# Mutating a minibinder against a Steinernema lipocalin-domain protein

The target was a lipocalin/cytosolic fatty-acid binding domain-containing protein from Steinernema.

Target sequence: MSTLQLLLLAALFSFAASCDVNVTFVAMTAKPVFFQMKSFDGSLSKLYHFEKNQQEQKLRLTGKNCGMHTTEVSTYKDVDGKKGPLVKHSISILEGSGTITYWVVDDLRALMVARVGVMCALDCGGRG

Starting minibinder: LNELELVKEFKKTVNKKVKSPFLKRRFFNLADEWEKAYREGEDEDRREALLEVIVSFFPRMMAQ

The two are predicted to dock like this:
């Protein structure tokens, strides 16, 4: 086996599936709430804020090997317009590329309610 | 069973029944995240949420 063949095989073993996930959050509550997403690569989104029913926020997650690590949404109470105490972590393992939708509901949990083209490796209707 | 024993049994089951190196890595990474949350002890909700993720895999592993 030539040196070039060994390098090509090593490159193939280094290849990882790309992930491209468009996330939509929808307020299904009139209660104010802060939330933040931790991507599967460990990066944190900005802190998002819902103040009234049916607001939307969107972000895009990109990278490799998204199914190797958790993706997490954390919700926080709104205390006088500022981020307050943690309410819940909603944790899942995602695979693939496409669109997912979270609803933030009256008990201030983020529930994944829709997926198109993205596999959730778990039952995404659980606690997290 | 307490959480520590449950995660220990999860890792044992993964090592025994999961054949894919990629899936093994995923499941061990998940257990490592739980163990970090357990060791740090500052965020009980995170530890519990991670445990729920771990527990959801047991039926799939048992069903093959």
């Amino acid at each position: 086996m030539s040196t070039l063949q060994l390098l090509l095989l090593a490159a193939l073993f280094s290849f990882a599936a790309s992930c491209d996930v468009n996330v939509t959050f929808v307020a299904m509550t009139a209660k104010p709430v802060f939330f933040q997403m931790k991507s599967f690569d460990g990066s944190l989104s900005k802190l998002y804020h819902f103040e009234k029913n049916q607001q939307e926020q969107k972000l895009r997650l990109t990278g490799k090997n998204c199914g190797m690590h958790t993706t997490e949404v954390s919700t926080y109470k709104d205390v006088d317009g500022k981020k307050g105490p943690l309410v819940k972590h909603s944790i899942s393992i995602l695979e693939g590329s496409g669109t997912i939708t979270y609803w933030v509901v009256d008990d201030l949990r983020a529930l994944m309610v829709a997926r198109v083209g993205v596999m959730c490796a778990l039952d995404c209707g659980g606690r997290g | 069973l307490n959480e520590l024993e449950l995660v220990k049994e999860f890792k044992k089951t993964v090592n025994k029944k999961v054949k894919s190196p990629f899936l093994k890595r995923r499941f061990f990474n998940l257990a490592d995240e739980w163990e970090k949350a357990y060791r740090e002890g500052e965020d009980e909700d995170r530890r519990e949420a991670l445990l729920e993720v771990i527990v959801s895999f047991f039926p799939r592993m048992m069903a093959q």

Every structure and every effect on binding described here was computed, not measured.

## Along the binder's third helix

The first candidate carried F57A, removing a binder ring that had rested against the target's Ala121. It came out far ahead in the prediction and became the parent sequence. Ala57 touched target Leu122 instead, as did binder Phe27, while binder Val53 and Glu52 drew close to target Asp123. The ring had probably kept the helix from settling.

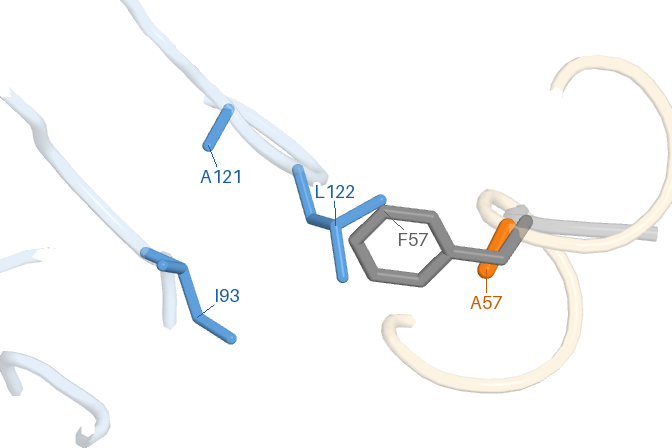
F57A near target Ile93, Ala121 and Leu122, with the old side chain gray, the new one orange and target residues blue. Here and below, any dashes link polar atoms that lie close in one sampled model; some don't hold up in repeat predictions, and the text doesn't count them.

Next came L50P, at a binder leucine lying against target Ile91. Predicted binding was much weaker, and no reliable bound arrangement emerged. Proline lacks the backbone NH that a helix needs, so it likely distorted this one.

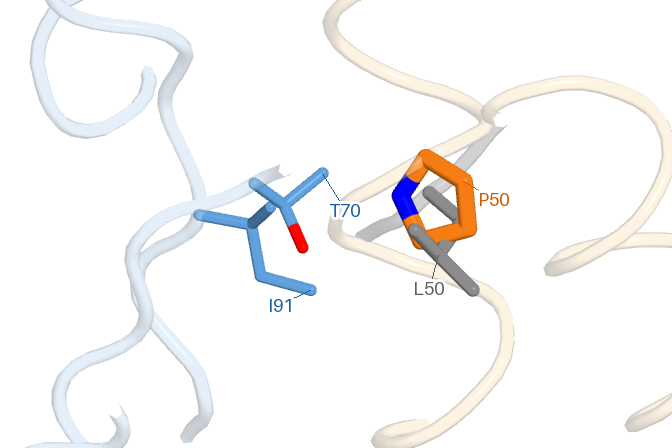
L50P overlaid on the parent pose, with target Thr70 and Ile91.

R60K altered a binder arginine that touched target Leu122 and hydrogen-bonded to the backbone of Ala121. The prediction hardly moved, and the parent sequence stayed. Lysine gave up Leu122 but kept the hydrogen bond, while binder Glu33 met target Thr70. Apparently either long, basic side chain could serve.

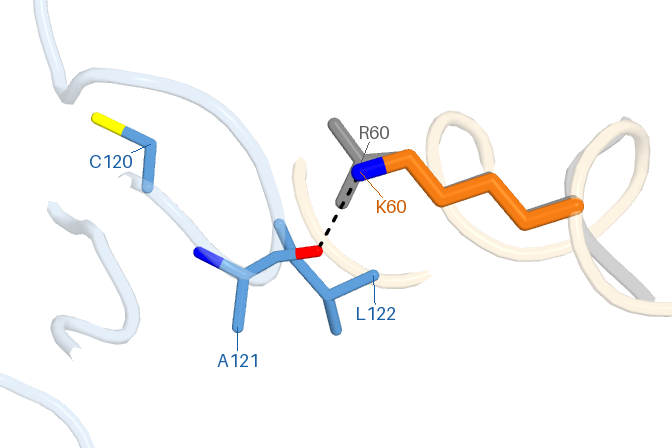
R60K beside target Cys120, Ala121 and Leu122.

With E52I, the binder lost a negative charge close to the target's own acidic Asp123. This candidate underperformed badly in silico and could not be placed with confidence. Relief of repulsion would have suggested the opposite, so the contacts did not explain the result.

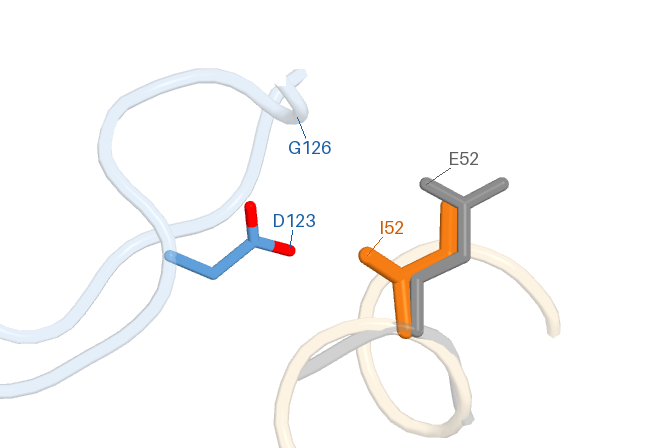
E52I superimposed on the parent pose, near target Asp123 and Gly126.

## Polar contacts across the interface

D45Q/R46I/L50M/R60Y changed much of the third helix. Binder Asp45 had formed a salt bridge with target Lys88, touched Leu86 and hydrogen-bonded to the His89 backbone. Binder Arg46, near target Lys38, had paired with Glu72 and leaned on His89. Leu50 and Arg60 had met target Ile91 and Ala121/Leu122, respectively.

The candidate was far inferior by the score, with no dependable docking. Losing the salt bridges was a plausible cause, but no single mutation could be blamed.

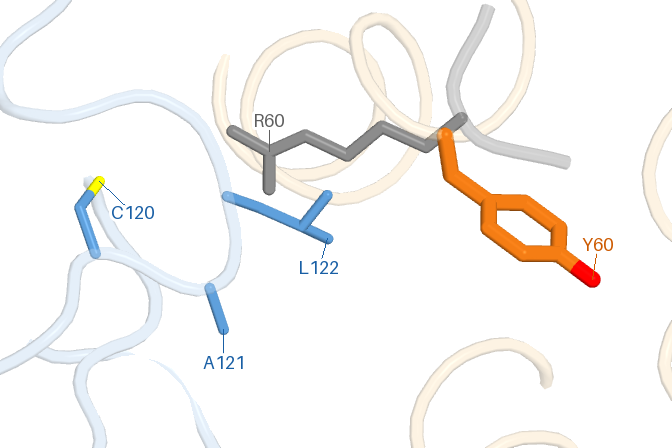
R60Y laid onto the parent pose, with target Cys120, Ala121 and Leu122.

R26M/R60Y paired the same tyrosine with a mutation in the second helix. There, binder Arg26 had touched target Ile93, hydrogen-bonded to the Gly67 backbone and formed a salt bridge with Glu95. The pair was predicted to destabilize the complex severely, and the binding mode became uncertain. Methionine could supply neither polar interaction, although the tyrosine might also have contributed.

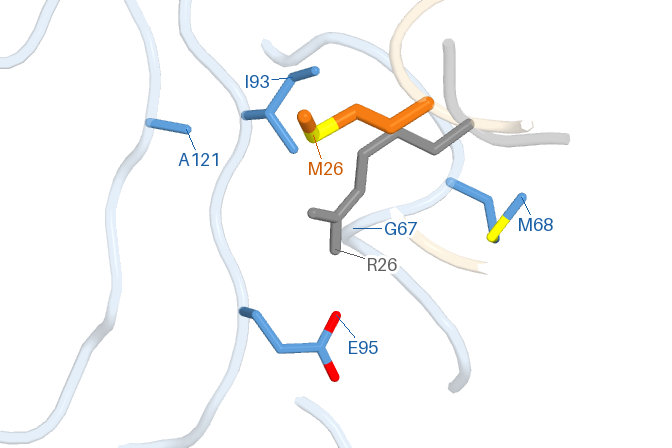
R26M among target Gly67, Met68, Ile93, Glu95 and Ala121.

## Around target Ile91, and the binder's loops

The next candidate was R25Q/A49M/V53L/S56Q. Binder Arg25 had lain against target Met68, Ala49 against Ile91, and Val53 against Ile91, Leu122 and Asp123. Binder Ser56 had only grazed the last two. Predicted binding was stronger, and this became the parent sequence.

Gln25 and Leu53 kept their predecessors' partners. Met49 reached further, to target Lys88 and His89, and Gln56 settled against Leu122 and Asp123, hydrogen-bonding to the latter's backbone. Binder Phe22 added target Asn65 and Gly67, while Glu33 lost a hydrogen bond to target Thr70. Longer side chains probably filled spare room, though the credit belonged to the set.

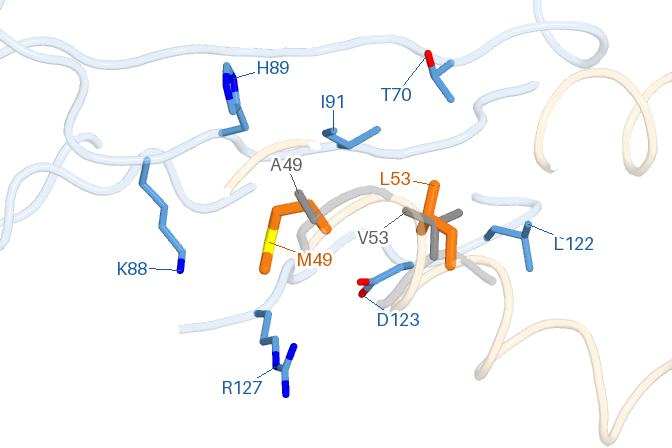
V53L and A49M facing target Lys88, His89, Ile91, Leu122 and Asp123.

V18T concerned a binder loop valine with no persistent target contact. The candidate finished level in the prediction and was not kept. The similarly shaped threonine also stayed clear of the target, which probably explained the indifference.

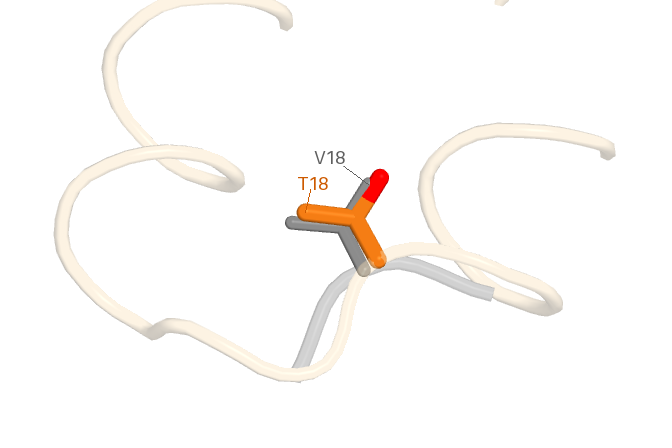
V18T, with no target residue close enough to draw.

In D43H/R46M, both original binder residues had touched target His89, with Asp43 hydrogen-bonding to it from a loop and Arg46 also pairing with target Glu72. The candidate fell far behind in the prediction, without a trustworthy placement. Removing both charges likely undid this polar patch, but their shares could not be separated.

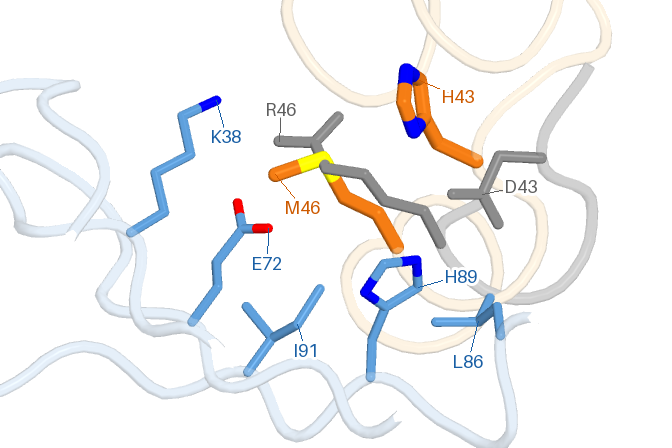
D43H and R46M overlaid on the parent pose, near target Lys38, Glu72 and His89.

## The second helix and the target's Met68 region

F22K/P59V replaced the binder ring covering target Asn65, Gly67 and Met68, along with a third-helix proline that made no steady contact. It was greatly inferior by the score, and no convincing complex formed. Lost ring packing or an altered helix shape could each have been responsible.

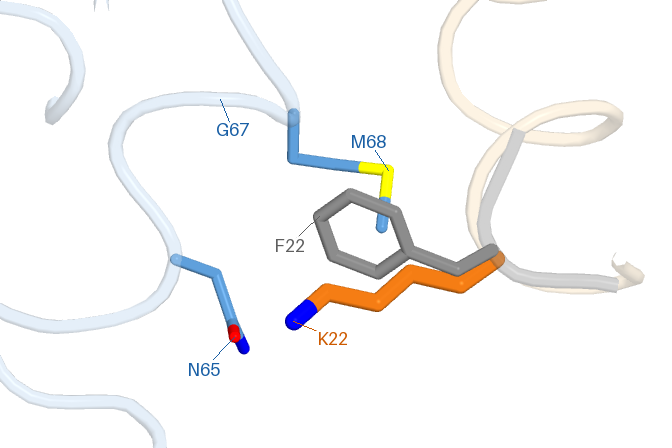
F22K superimposed on the parent pose, with target Asn65, Gly67 and Met68.

One position along, L23K changed a binder leucine with no lasting hold on the target. It outperformed the parent sequence in silico and took its place. Lys23 made no steady contact either, although binder Arg60 now touched target Leu122. The benefit seemed indirect, and its source remained unclear.

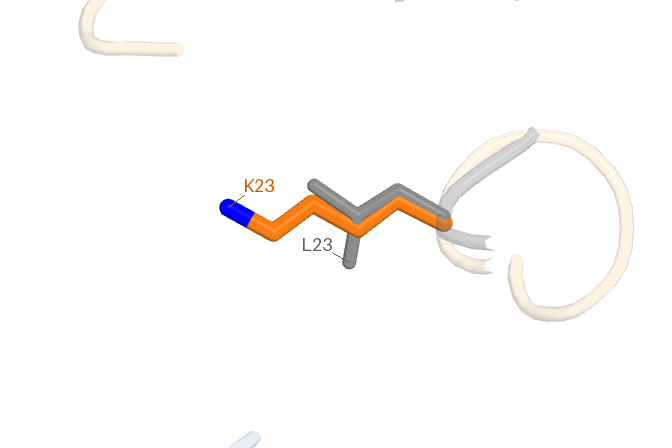
L23K, with no target residue near enough to show.

F22H/D43I altered both the binder's ring over target Met68 and its aspartate at target His89. Predicted binding was far weaker, with the docking unresolved. Histidine was smaller and more polar than phenylalanine, and isoleucine had no side-chain hydrogen bond to offer, so either might have hurt.

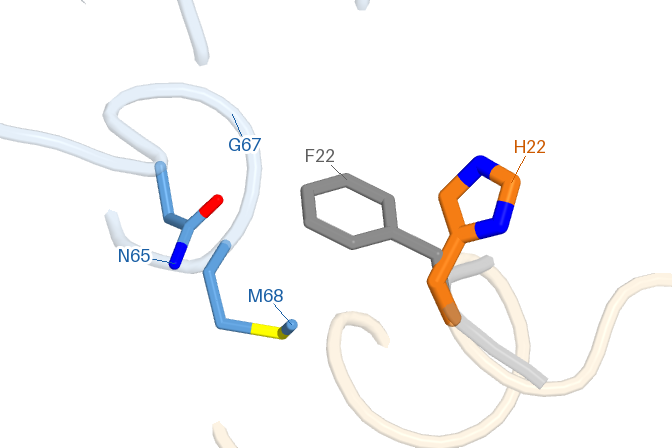
F22H laid onto the parent pose, beside target Asn65, Gly67 and Met68.

F22K was then tried alone, again removing the ring from target Asn65, Gly67 and Met68. It came out behind in the prediction. Lys22 kept Met68 and gained a salt bridge with target Glu95, but lost Asn65 and Gly67. Broad, flat coverage seemed to be worth more than the extra charge pair.

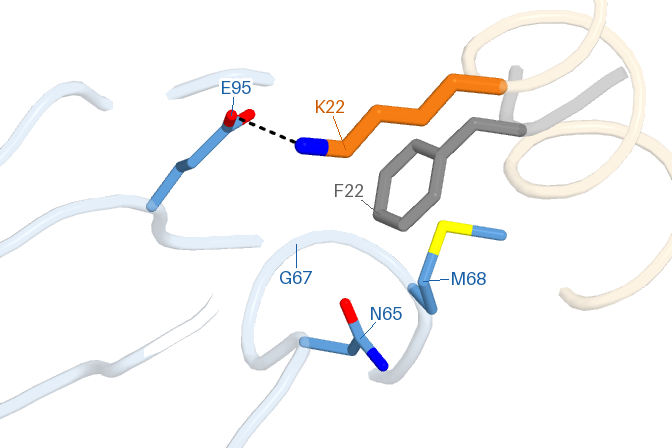
F22K with target Asn65, Gly67, Met68 and Glu95.

F22Y added a hydroxyl to that same binder ring. The score was essentially unchanged, so phenylalanine stayed. Tyr22 preserved the packing and hydrogen-bonded to target Glu95 and the Gly67 backbone, while binder Arg26 also leaned on Gly67. The new bonds perhaps only repaid the cost of displacing water.

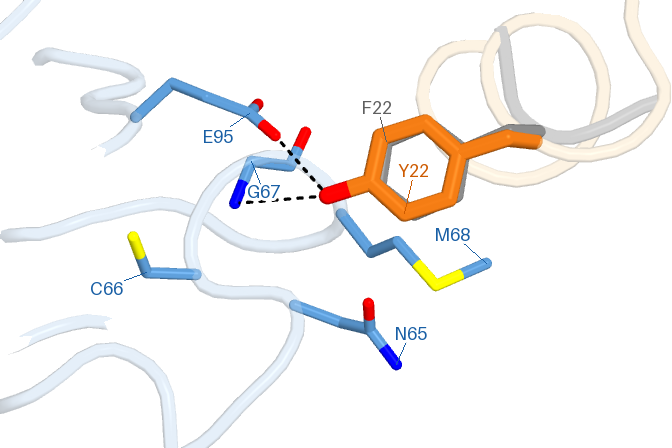
F22Y near target Asn65, Gly67, Met68 and Glu95.

R26M returned by itself, at the binder arginine that touched target Met68 and Ile93 and bonded to Gly67 and Glu95. It was predicted to destabilize the complex greatly. Met26 still lay against Met68 and Ile93, but the hydrogen bond and salt bridge were gone, suggesting that arginine's charged tip was what mattered.

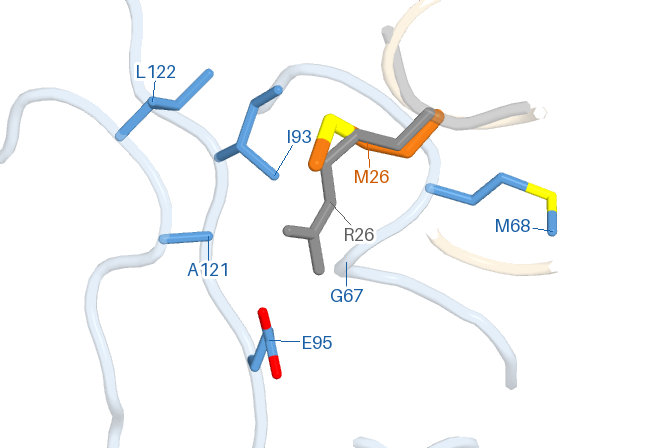
R26M beside target Gly67, Met68, Ile93 and Glu95.

## Near target His89 and Leu122

D43L replaced only the binder aspartate that touched and hydrogen-bonded to target His89. The candidate underperformed by a wide margin in silico, and Leu43 found no steady partner. The site appeared to need its polar contact, consistent with the earlier combinations containing histidine or isoleucine here.

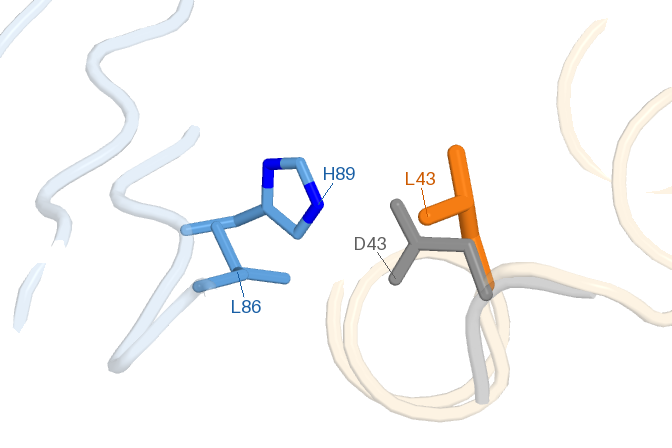
D43L near target Leu86 and His89.

F27Y/M61V changed a binder phenylalanine that only brushed target Leu122 and a methionine without regular contact. The pair was predicted to stabilize the complex and was carried forward. Neither new residue engaged the target steadily, and binder Arg26 and Arg60 stopped packing against target Met68 and Leu122, respectively. The contacts left this gain unexplained.

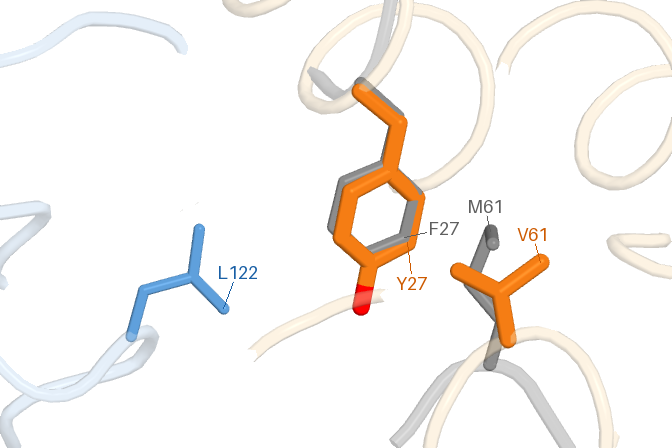
F27Y and M61V, shown with target Leu122.

## The whole interface

That candidate was the best overall, combining L23K/R25Q/F27Y/A49M/V53L/S56Q/F57A/M61V. It was far superior to the start by the score, with a confidently modelled interface.

Final minibinder: LNELELVKEFKKTVNKKVKSPFKKQRYFNLADEWEKAYREGEDEDRREMLLELIVQAFPRVMAQ

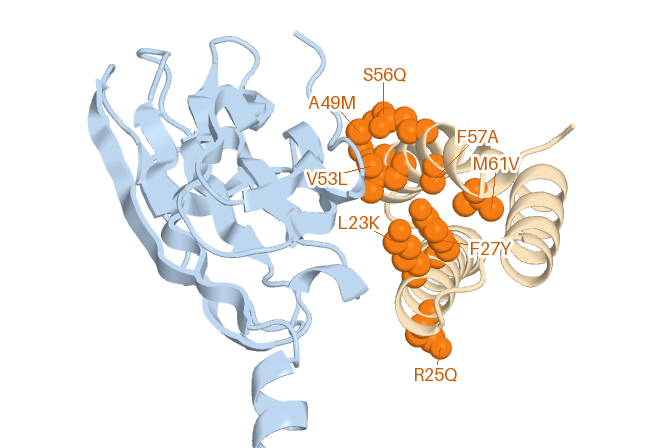
The final complex, with the target pale blue, the binder pale orange and side chains differing from the start as orange spheres.

The predictions favored a nonpolar center, with binder Met49, Leu50 and Leu53 over target Ile91, and a small residue at binder position 57 beside target Leu122. On the second helix, they favored phenylalanine or tyrosine at 22 over target Gly67 and Met68, and Arg26 for target Glu95 and the Gly67 backbone.

The polar rim mattered too. The models preferred binder Asp43 at target His89, and Glu52, which ultimately paired with target Arg127. Either arginine or lysine at binder position 60 served the target's Ala121 backbone. Binder Asp45 and Arg46, paired with target Lys88 and Glu72, looked worth keeping, though they were changed only in combinations. Gln56, against target Asp123, likewise arrived as part of a set.

Above all, the predictions argued against proline at binder position 50, phenylalanine at 57, lysine at 22, and nonpolar replacements for Arg26, Asp43 or Glu52.